User: Which surface does this minibinder cover on its target, a GNAT family N-acetyltransferase from Pseudomonadota?

Target: MQYLIDELSAEFNKKSFKSTSAELTNYFARLVSQDIKRNLAKCYVLATEDKNVIGYYTLSSSAIPINVLPAKIYQKLRYNLFPVALIGRLAIDENHQGKGLGSVLLFDAIERVKKNSLGTAAIVVTAKDDNAQQFYEHFGFRAFEEKINGRTMLFYPLSTVFNVLNQ

Starting binder: DEIRRLALELAEALVAGDRERAEALVKELEAEYEPLYRYLDSKKPKRFVEIMNVGDYSIVLYIIARGGQVTVYPIDVRRLDQ

This is the structural model for those sequences.
Amino acid sequence: MQYLIDELSAEFNKKSFKSTSAELTNYFARLVSQDIKRNLAKCYVLATEDKNVIGYYTLSSSAIPINVLPAKIYQKLRYNLFPVALIGRLAIDENHQGKGLGSVLLFDAIERVKKNSLGTAAIVVTAKDDNAQQFYEHFGFRAFEEKINGRTMLFYPLSTVFNVLNQ
Amino acid sequence: DEIRRLALELAEALVAGDRERAEALVKELEAEYEPLYRYLDSKKPKRFVEIMNVGDYSIVLYIIARGGQVTVYPIDVRRLDQ
């Protein structure tokens, strides 16, 4: 079975996409086009050869306060805000679960961020619950020790400044 | 065919943790995929996902095709009867 990944465009059929999360389904159906038009996010889709969408994620530039990082990192840096890429949303169609496709979308996001023209030290996500956190941790994301805006945030390091955390 | 045979051997190498063999099999897979994506002779990369059931495994391949070159990344391997 072959799928493609590309930026969302008019060639893709969005109408049959349904995730187990009503909020992620509604966002894709009703809200994502405004975010794209306003340059608040880019949206990438996983689709069948017939262009039917079975998964998506959004990607935005972002920054986190440097004081949420371990002291080993921020004591050596002269930054107040740490440049990151945010995966704001990620969803797989409910009938395509259990095939590793969520990991494919995470991998695609990492590859695109590595090749972008902006300095980006990490990719960040916010976990809505323990299941989401376990999914990201399984892929290699690490939770921040402190919550950000009351939510658990996780990061995937892209910069060598994080190597001190492996010591 | 050859792609499916190589994918089975790659799934076996990944489960066994045989990193060097897995890397060699990925290079063979890239060579087998290149003719299939030759029609994408564009400098803009195209990205594909292949899910194959090979032997007792399901393997997921992420494929980047650009300018006559193909790069393959195995993303997931699972045993089908577990």
């Amino acid at each position: 079975m072959q799928y493609l990944i590309d930026e969302l465009s008019a060639e893709f059929n969005k109408k049959s996409f349904k995730s187990t999360s009503a909020e992620l389904t509604n966002y894709f159906a009703r809200l994502v086009s405004q975010d794209i038009k306003r340059n608040l996010a880019k949206c990438y889709v996983l689709a069948t050869e017939d262009k039917n969408v079975i998964g998506y994620y959004t990607l935005s530039s972002s920054a986190i306060p440097i004081n949420v990082l371990p002291a080993k990192i921020y004591q050596k840096l002269r930054y107040n805000l740490f440049p990151v890429a945010l995966i704001g949303r990620l969803a797989i169609d409910e009938n395509h679960q259990g095939k590793g496709l969520g990991s494919v979308l995470l991998f695609d996001a990492i590859e695109r961020v590595k090749k972008n023209s902006l300095g980006t030290a990490a990719i960040v996500v916010t976990a809505k619950d323990d299941n989401a956190q376990q999914f990201y941790e399984h892929f290699g994301f690490r939770a921040f020790e402190e919550k950000i805006n009351g939510r658990t945030m996780l990061f995937y390091p892209l910069s060598t400044v994080f190597n001190v955390l492996n010591q | 065919d050859e792609i499916r045979r190589l994918a089975l051997e790659l799934a076996e190498a990944l489960v066994a943790g045989d990193r060097e063999r897995a890397e060699a099999l990925v290079k063979e897979l890239e060579a087998e995929y290149e003719p299939l994506y030759r029609y994408l002779d564009s400098k803009k990369p195209k990205r594909f996902v292949e899910i194959m059931n090979v032997g007792d495994y399901s393997i997921v391949l992420y494929i980047i095709a650009r300018g006559g070159q193909v790069t393959v990344y195995p993303i997931d391997v699972r045993r089908l009867d577990q």

Model: It covers the target's N-terminal strand, the loop from Gly98 to Gly100, and the following helix. The binder's first strand pairs with the target's through backbone hydrogen bonds, while its second and third strands lie against the helix. All structures and binding effects here are computed predictions, not experimental measurements.

User: The binder's third-strand Asp76 touches target Gly100, and Arg78 contacts target Gly98 and Lys99. What about phenylalanine in place of Asp76, tyrosine in place of Arg78, and arginine in place of noncontacting Lys46?

Model: This mutant is predicted to impair binding. Phe76 reaches target Ser103, but Tyr78 and Arg46 find no steady partner. The rings may fit poorly beside the target loop.

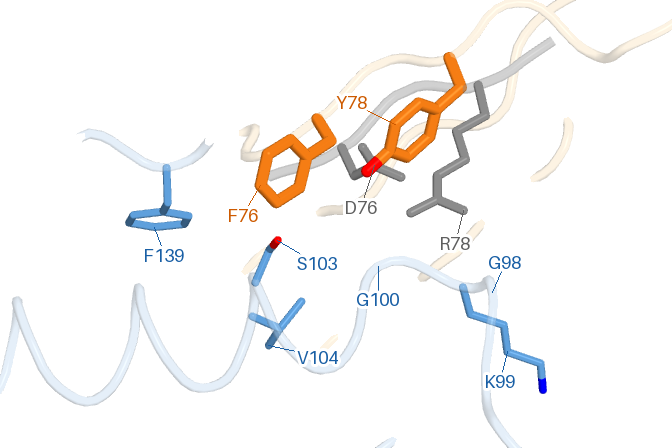
Phenylalanine in place of Asp76 and tyrosine in place of Arg78, with old side chains gray, new ones orange, and target residues including Gly100 and Ser103 blue. These views use one predicted model apiece and draw its polar contacts as dashes; the text counts only contacts that most of the models share.

User: First-strand Val49 and Ile51 share target Tyr3 and reach target Leu46 and Leu101, respectively. Suppose leucine replaces Val49, arginine Ile51, glutamate Asp76 and leucine Arg78?

Model: Affinity is expected to fall sharply. Leu49 loses target Ile5 and Leu46. Arg51 hydrogen-bonds to target Lys99's backbone but leaves Tyr3 and Leu101, probably a poor trade on this hydrophobic patch.

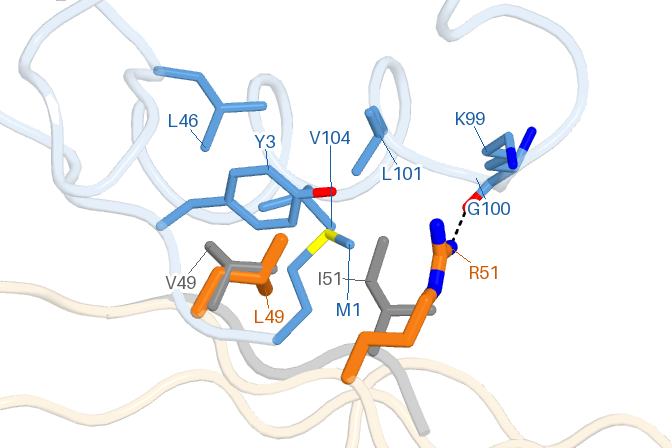
Leucine in place of Val49 and arginine in place of Ile51, near target Tyr3 and Leu101.

User: First-strand Arg47 forms a salt bridge with target Asp108, Phe48 touches target Gln2, and third-strand Tyr73 and Ile75 meet target Phe107. What if they become glutamate, serine, valine and threonine, respectively?

Model: The mutant is far inferior by the score. Glu47 sits near negatively charged target Asp108, and Thr75 loses target Ser103 and Val104. Repulsion and thinner packing may both contribute.

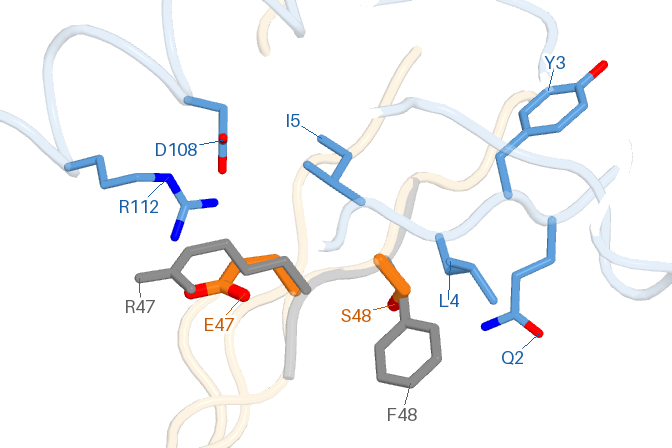
Glutamate in place of Arg47 and serine in place of Phe48, near target Gln2 and Asp108.

User: And valine in place of Arg47 and tyrosine in place of Phe48, with isoleucine and glutamate replacing loop-facing Asp76 and Arg78?

Model: That is predicted to be neutral, so the starting design stays. Val47 rests against target Ile5 and Ile76 against target Gly100, while Tyr48 and Glu78 make little contact. Either the arginines are dispensable here or the new packing compensates.

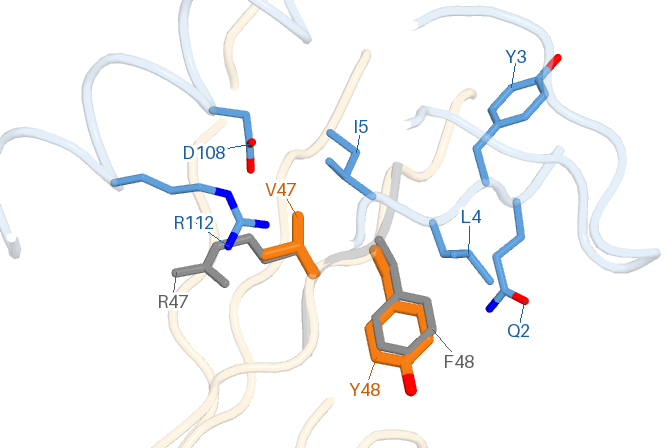
Valine in place of Arg47 and tyrosine in place of Phe48, near target Ile5 and Asp108.

User: Second-strand Val60 grazes target Lys99 and Val104. What about threonine there, with alanine, lysine and valine replacing noncontacting Glu23, Ser42 and Ala65?

Model: These edits are expected to enhance affinity, and all carry forward into the best design so far. Thr60 hydrogen-bonds to target Lys99's backbone, plausibly helping by offering a hydroxyl in a valine-sized side chain. Binder Arg47, Ile64 and Arg66 also engage target Glu111, so the credit cannot be assigned to one edit.

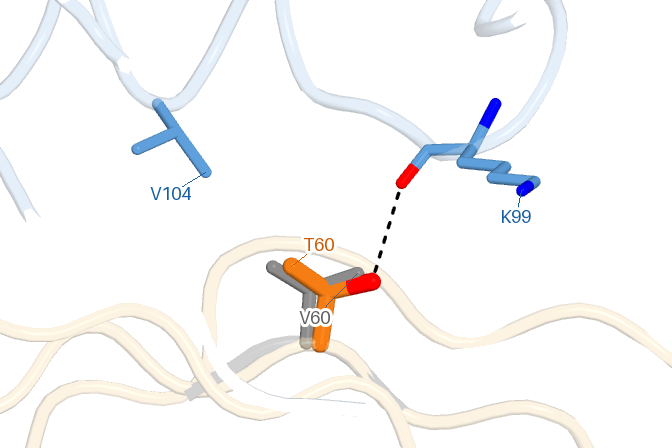
Threonine in place of Val60, near target Lys99 and Val104.

User: Second-strand Tyr62 contacts target Ile5, Phe107 and Asp108, and Arg66 pairs with target Glu111. Suppose glutamine replaces Tyr62, threonine Arg66, leucine Phe48 and histidine Ile51?

Model: The combination is predicted to be deleterious. Gln62 keeps the hydrogen bond to target Asp108 but loses Ile5, His51 loses target Tyr3 and Leu101, and charge pairing with target Glu111 disappears. Reduced hydrophobic cover is one likely cost.

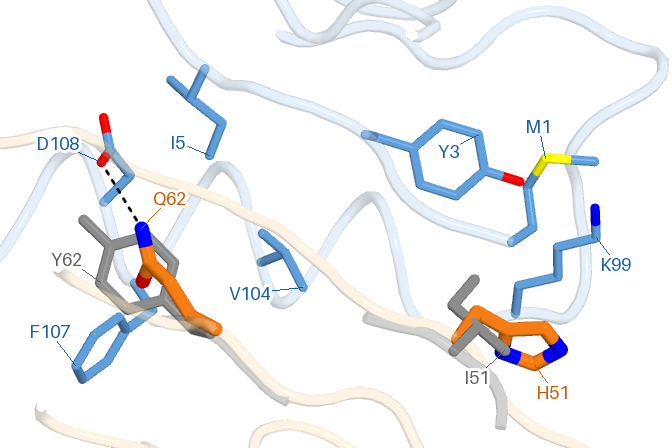
Glutamine in place of Tyr62 and histidine in place of Ile51, near target Tyr3 and Phe107.

User: First-strand Glu50 hydrogen-bonds to target Gln2. What about glutamine there, tyrosine in place of Arg47, and leucines in place of Phe48 and Arg66?

Model: By the score, it is inferior. Gln50 preserves that bond and Tyr47 lies against target Ile5 and Arg112, but the salt bridges to the target helix vanish, which may explain the decline.

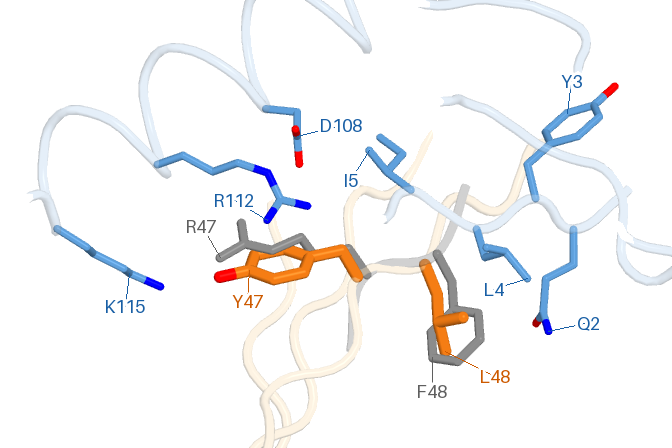
Tyrosine in place of Arg47 and leucine in place of Phe48, near target Leu4 and Arg112.

User: What if glutamates replace salt-bridging Arg47 and Tyr73, which touches target Phe107, while glutamine replaces Asp76?

Model: This is predicted to impair binding severely. No reliable placement emerges, so the new contacts are unknown. Added negative charge near target Asp108 and Glu111 is a possible cause.

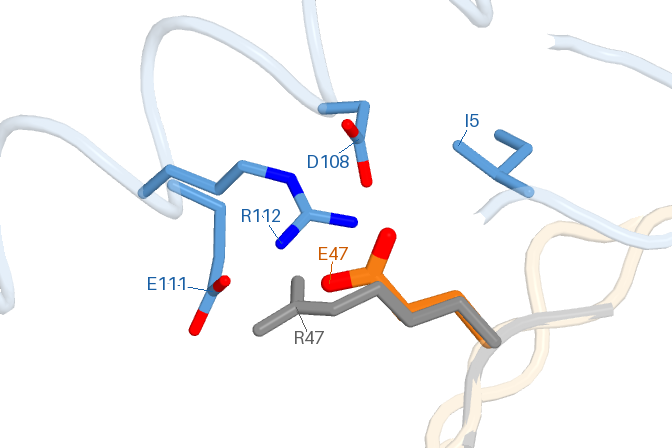
Glutamate in place of Arg47, overlaid on the earlier design's pose near target Asp108 and Glu111.

User: Arg47 and Tyr62 both engage target Asp108. How about leucine and phenylalanine there, with valine in place of Phe48 and tyrosine in place of Asp76?

Model: A large reduction in affinity is expected. The binder's position is again uncertain, so leaving target Asp108 without polar partners is only a tentative explanation.

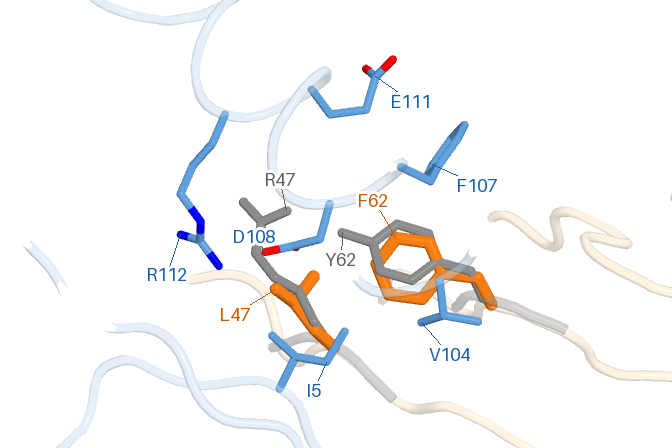
Leucine in place of Arg47 and phenylalanine in place of Tyr62, near target Phe107 and Asp108.

User: Arg47 and Arg66 share target Glu111. What about leucines in place of Arg47 and Phe48, and alanine in place of Arg66?

Model: These edits are predicted to be strongly deleterious. Leu47 touches target Ile5 and Leu48 target Leu4, while Ala66 has no lasting contact. Nonpolar packing apparently fails to replace the charge pairing here.

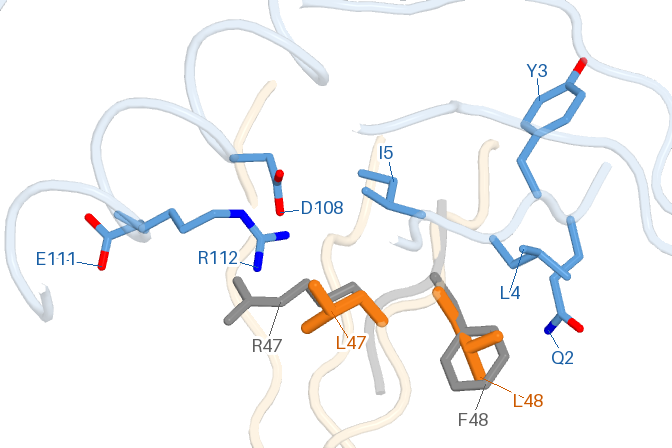
Leucines in place of Arg47 and Phe48, near target Leu4, Ile5 and Glu111.

User: Arg47, Val49 and Ile51 bond to the target strand's backbone. Suppose they become threonine, threonine and glutamate, with isoleucine in place of Asp76?

Model: That mutant is markedly inferior by the score. The strand pairing survives, but Thr49 loses target Ile5 and Leu46, and Glu51 makes no side-chain packing. Backbone bonds alone seem insufficient.

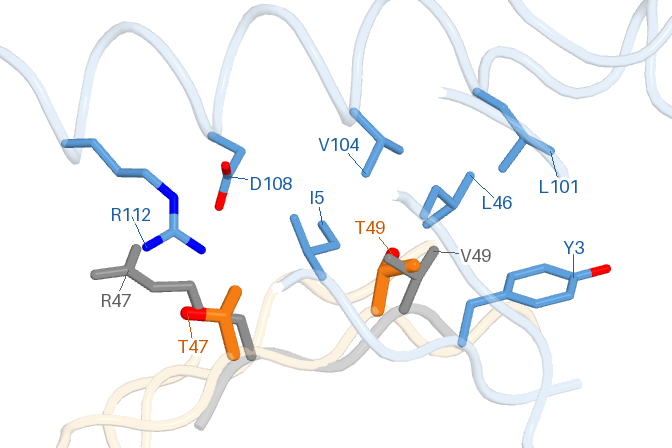
Threonines in place of Val49 and Arg47, near target Ile5, Leu46 and Asp108.

User: What about arginine in place of Glu50, beside target Gln2, with aspartate, glutamate and proline replacing noncontacting Glu20, Ala23 and Val65?

Model: They are expected to reduce affinity. Arg50 still bonds to target Gln2, and binder Lys46 gains salt bridges, but binder Thr60 loses its hydrogen bond. Proline, lacking a backbone NH, may disturb the second strand.

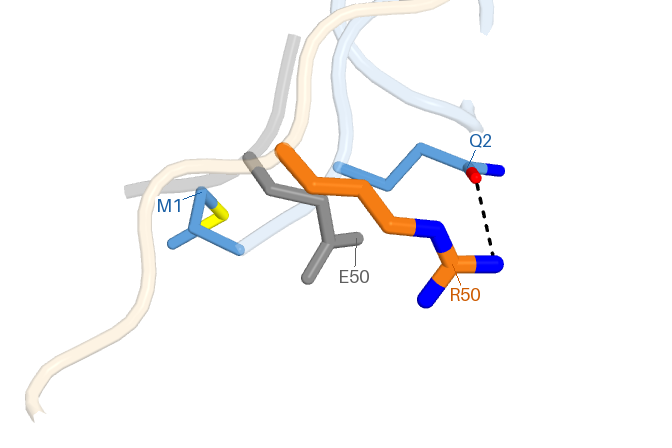
Arginine in place of Glu50, near target Met1 and Gln2.

User: Ile75 sits against target Ser103, Val104 and Phe107. How does tyrosine fare there, with lysine in place of Glu50 and leucine in place of Asp76?

Model: Predicted binding is greatly impaired. Tyr75 adds target Phe139 and a bond to target Ser103's backbone, yet binder Thr60 and Arg78 lose their hydrogen bonds to the target loop, and Leu76 loses contact. The larger ring may push the sheet away.

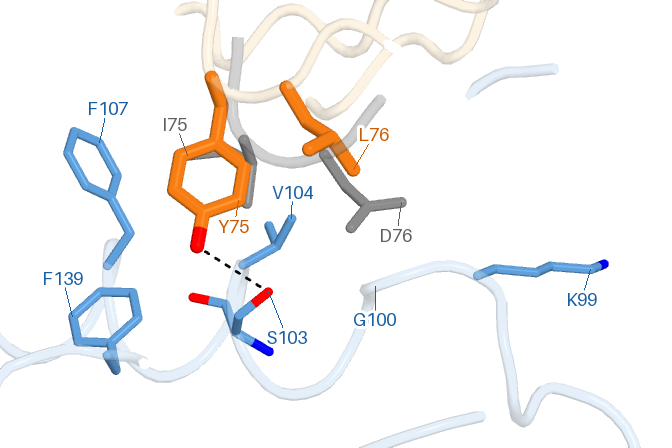
Tyrosine in place of Ile75 and leucine in place of Asp76, near target Ser103 and Phe139.

User: Second-helix Tyr37, Phe48 and Glu50 all contact target Gln2. What if they become histidine, tyrosine and proline, with phenylalanine in place of Tyr62?

Model: The predicted effect is deleterious. His37 and Pro50 lack the hydrogen bonds to target Gln2. Phe62 gains target Val104 but has no hydroxyl for Asp108. These polar losses, or proline within the pairing strand, could be responsible.

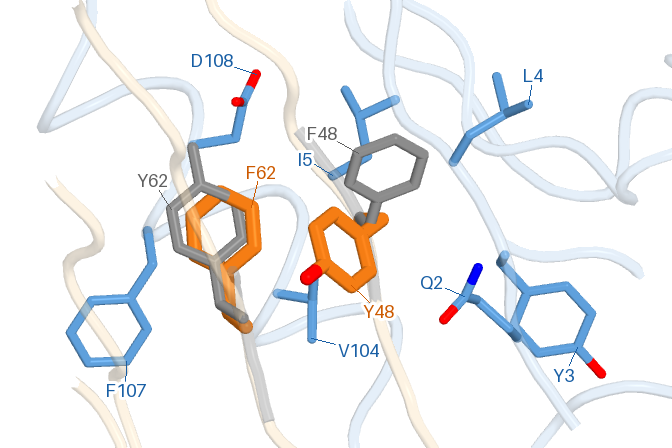
Phenylalanine in place of Tyr62 and tyrosine in place of Phe48, near target Gln2 and Asp108.

User: Loop residues Asp1 and Pro45 and first-strand Met52 have no steady target partners. What about serine, threonine and phenylalanine in their places?

Model: This is predicted to improve binding and becomes the best design so far. None of the new residues steadily touches the target. Binder Lys46 gains a salt bridge to target Asp6, while Glu50 loses its hydrogen bond to target Gln2. The contacts do not clearly explain the gain.

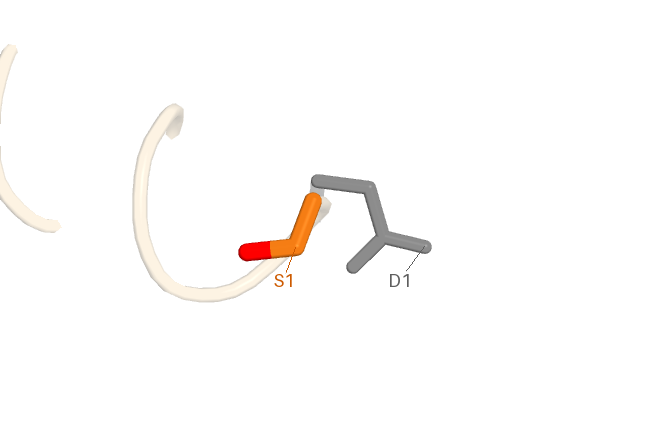
Serine in place of Asp1, with no target residue close enough to draw.

User: Suppose glutamate replaces Arg66, beside target Glu111, serine replaces Tyr37, beside target Gln2, and noncontacting helix residues Arg5 and Ala23 become glutamate and arginine?

Model: Reduced affinity is expected. Glu66 switches to target Lys115, Ser37 loses contact, and binder Lys46 leaves target Asp6. The new salt bridge apparently does not offset the losses.

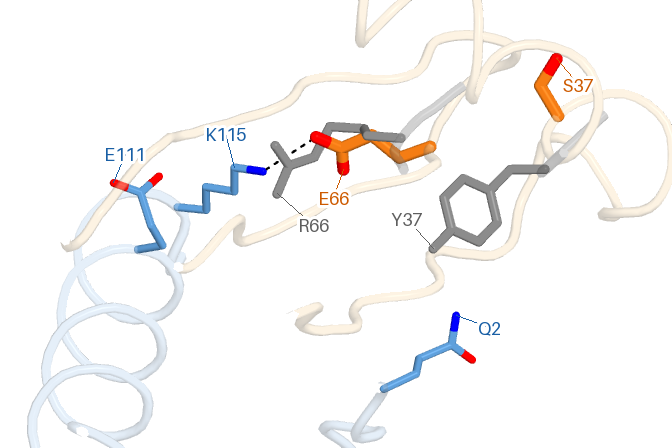
Glutamate in place of Arg66 and serine in place of Tyr37, near target Gln2, Glu111 and Lys115.

User: What about tryptophan in place of salt-bridging Arg47 and lysine in place of Glu50, with leucine and glutamine replacing loop-facing Asp76 and Arg78?

Model: It is far inferior by the score. Trp47 leans on target Arg112 without pairing with the nearby acids, and Gln78 releases target Gly98. Those losses may outweigh Leu76's added contact with target Ser103.

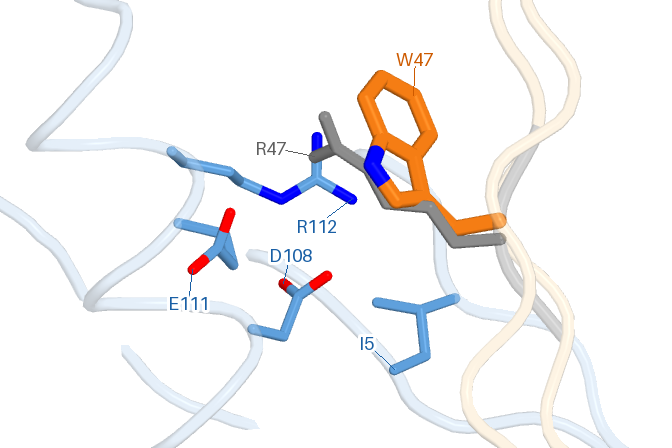
Tryptophan in place of Arg47, near target Asp108, Glu111 and Arg112.

User: Phe48 touches target Gln2 and Leu4. What about tyrosine there, with aspartate, phenylalanine and alanine replacing noncontacting Ser1, Tyr39 and Val65?

Model: The mutant is predicted to impair binding. Tyr48 keeps the same partners, but binder Val49 loses target Leu46, and binder Ile51 and Thr60 lose target Lys99. The cause is unclear and may be indirect.

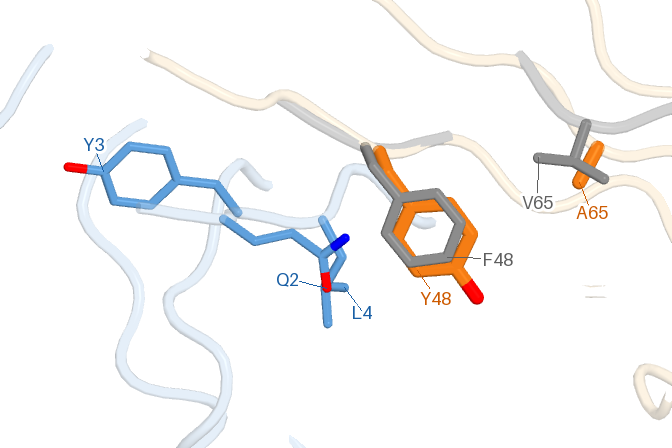
Tyrosine in place of Phe48 and alanine in place of Val65, with target Gln2, Tyr3 and Leu4.

User: Which design is best overall, and what does this target want?

Model: The best carries Ser1, Ala23, Lys42, Thr45, Phe52, Thr60 and Val65. It is superior to the start by the score, with a confidently predicted interface.

Final binder: SEIRRLALELAEALVAGDRERAAALVKELEAEYEPLYRYLDKKKTKRFVEIFNVGDYSITLYIIVRGGQVTVYPIDVRRLDQ

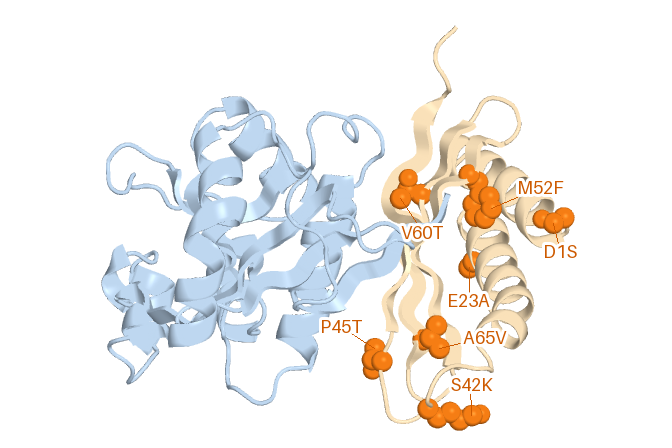
The final complex, with the target pale blue, the binder pale orange, and side chains differing from the start as orange spheres.

The predictions favor a binder strand paired with the target's through positions 47, 49 and 51, with hydrophobic Val49 and Ile51 covering the patch around target Tyr3. Binder Tyr62, Tyr73 and Ile75 supply packing around target Phe107, with Tyr62's hydroxyl reaching target Asp108. Arginines at binder positions 47 and 66 suit the target helix's acids, although an early mutant loses Arg47 without a predicted penalty. A small hydrogen-bonding side chain at binder position 60 suits the target loop's backbone.

The predictions disfavor mutants with polar residues at binder positions 49 or 51, acids at 47, 66 or 73, a bulky ring at 75, or proline within the strands. Because every mutant combines edits, each of these preferences remains an inference.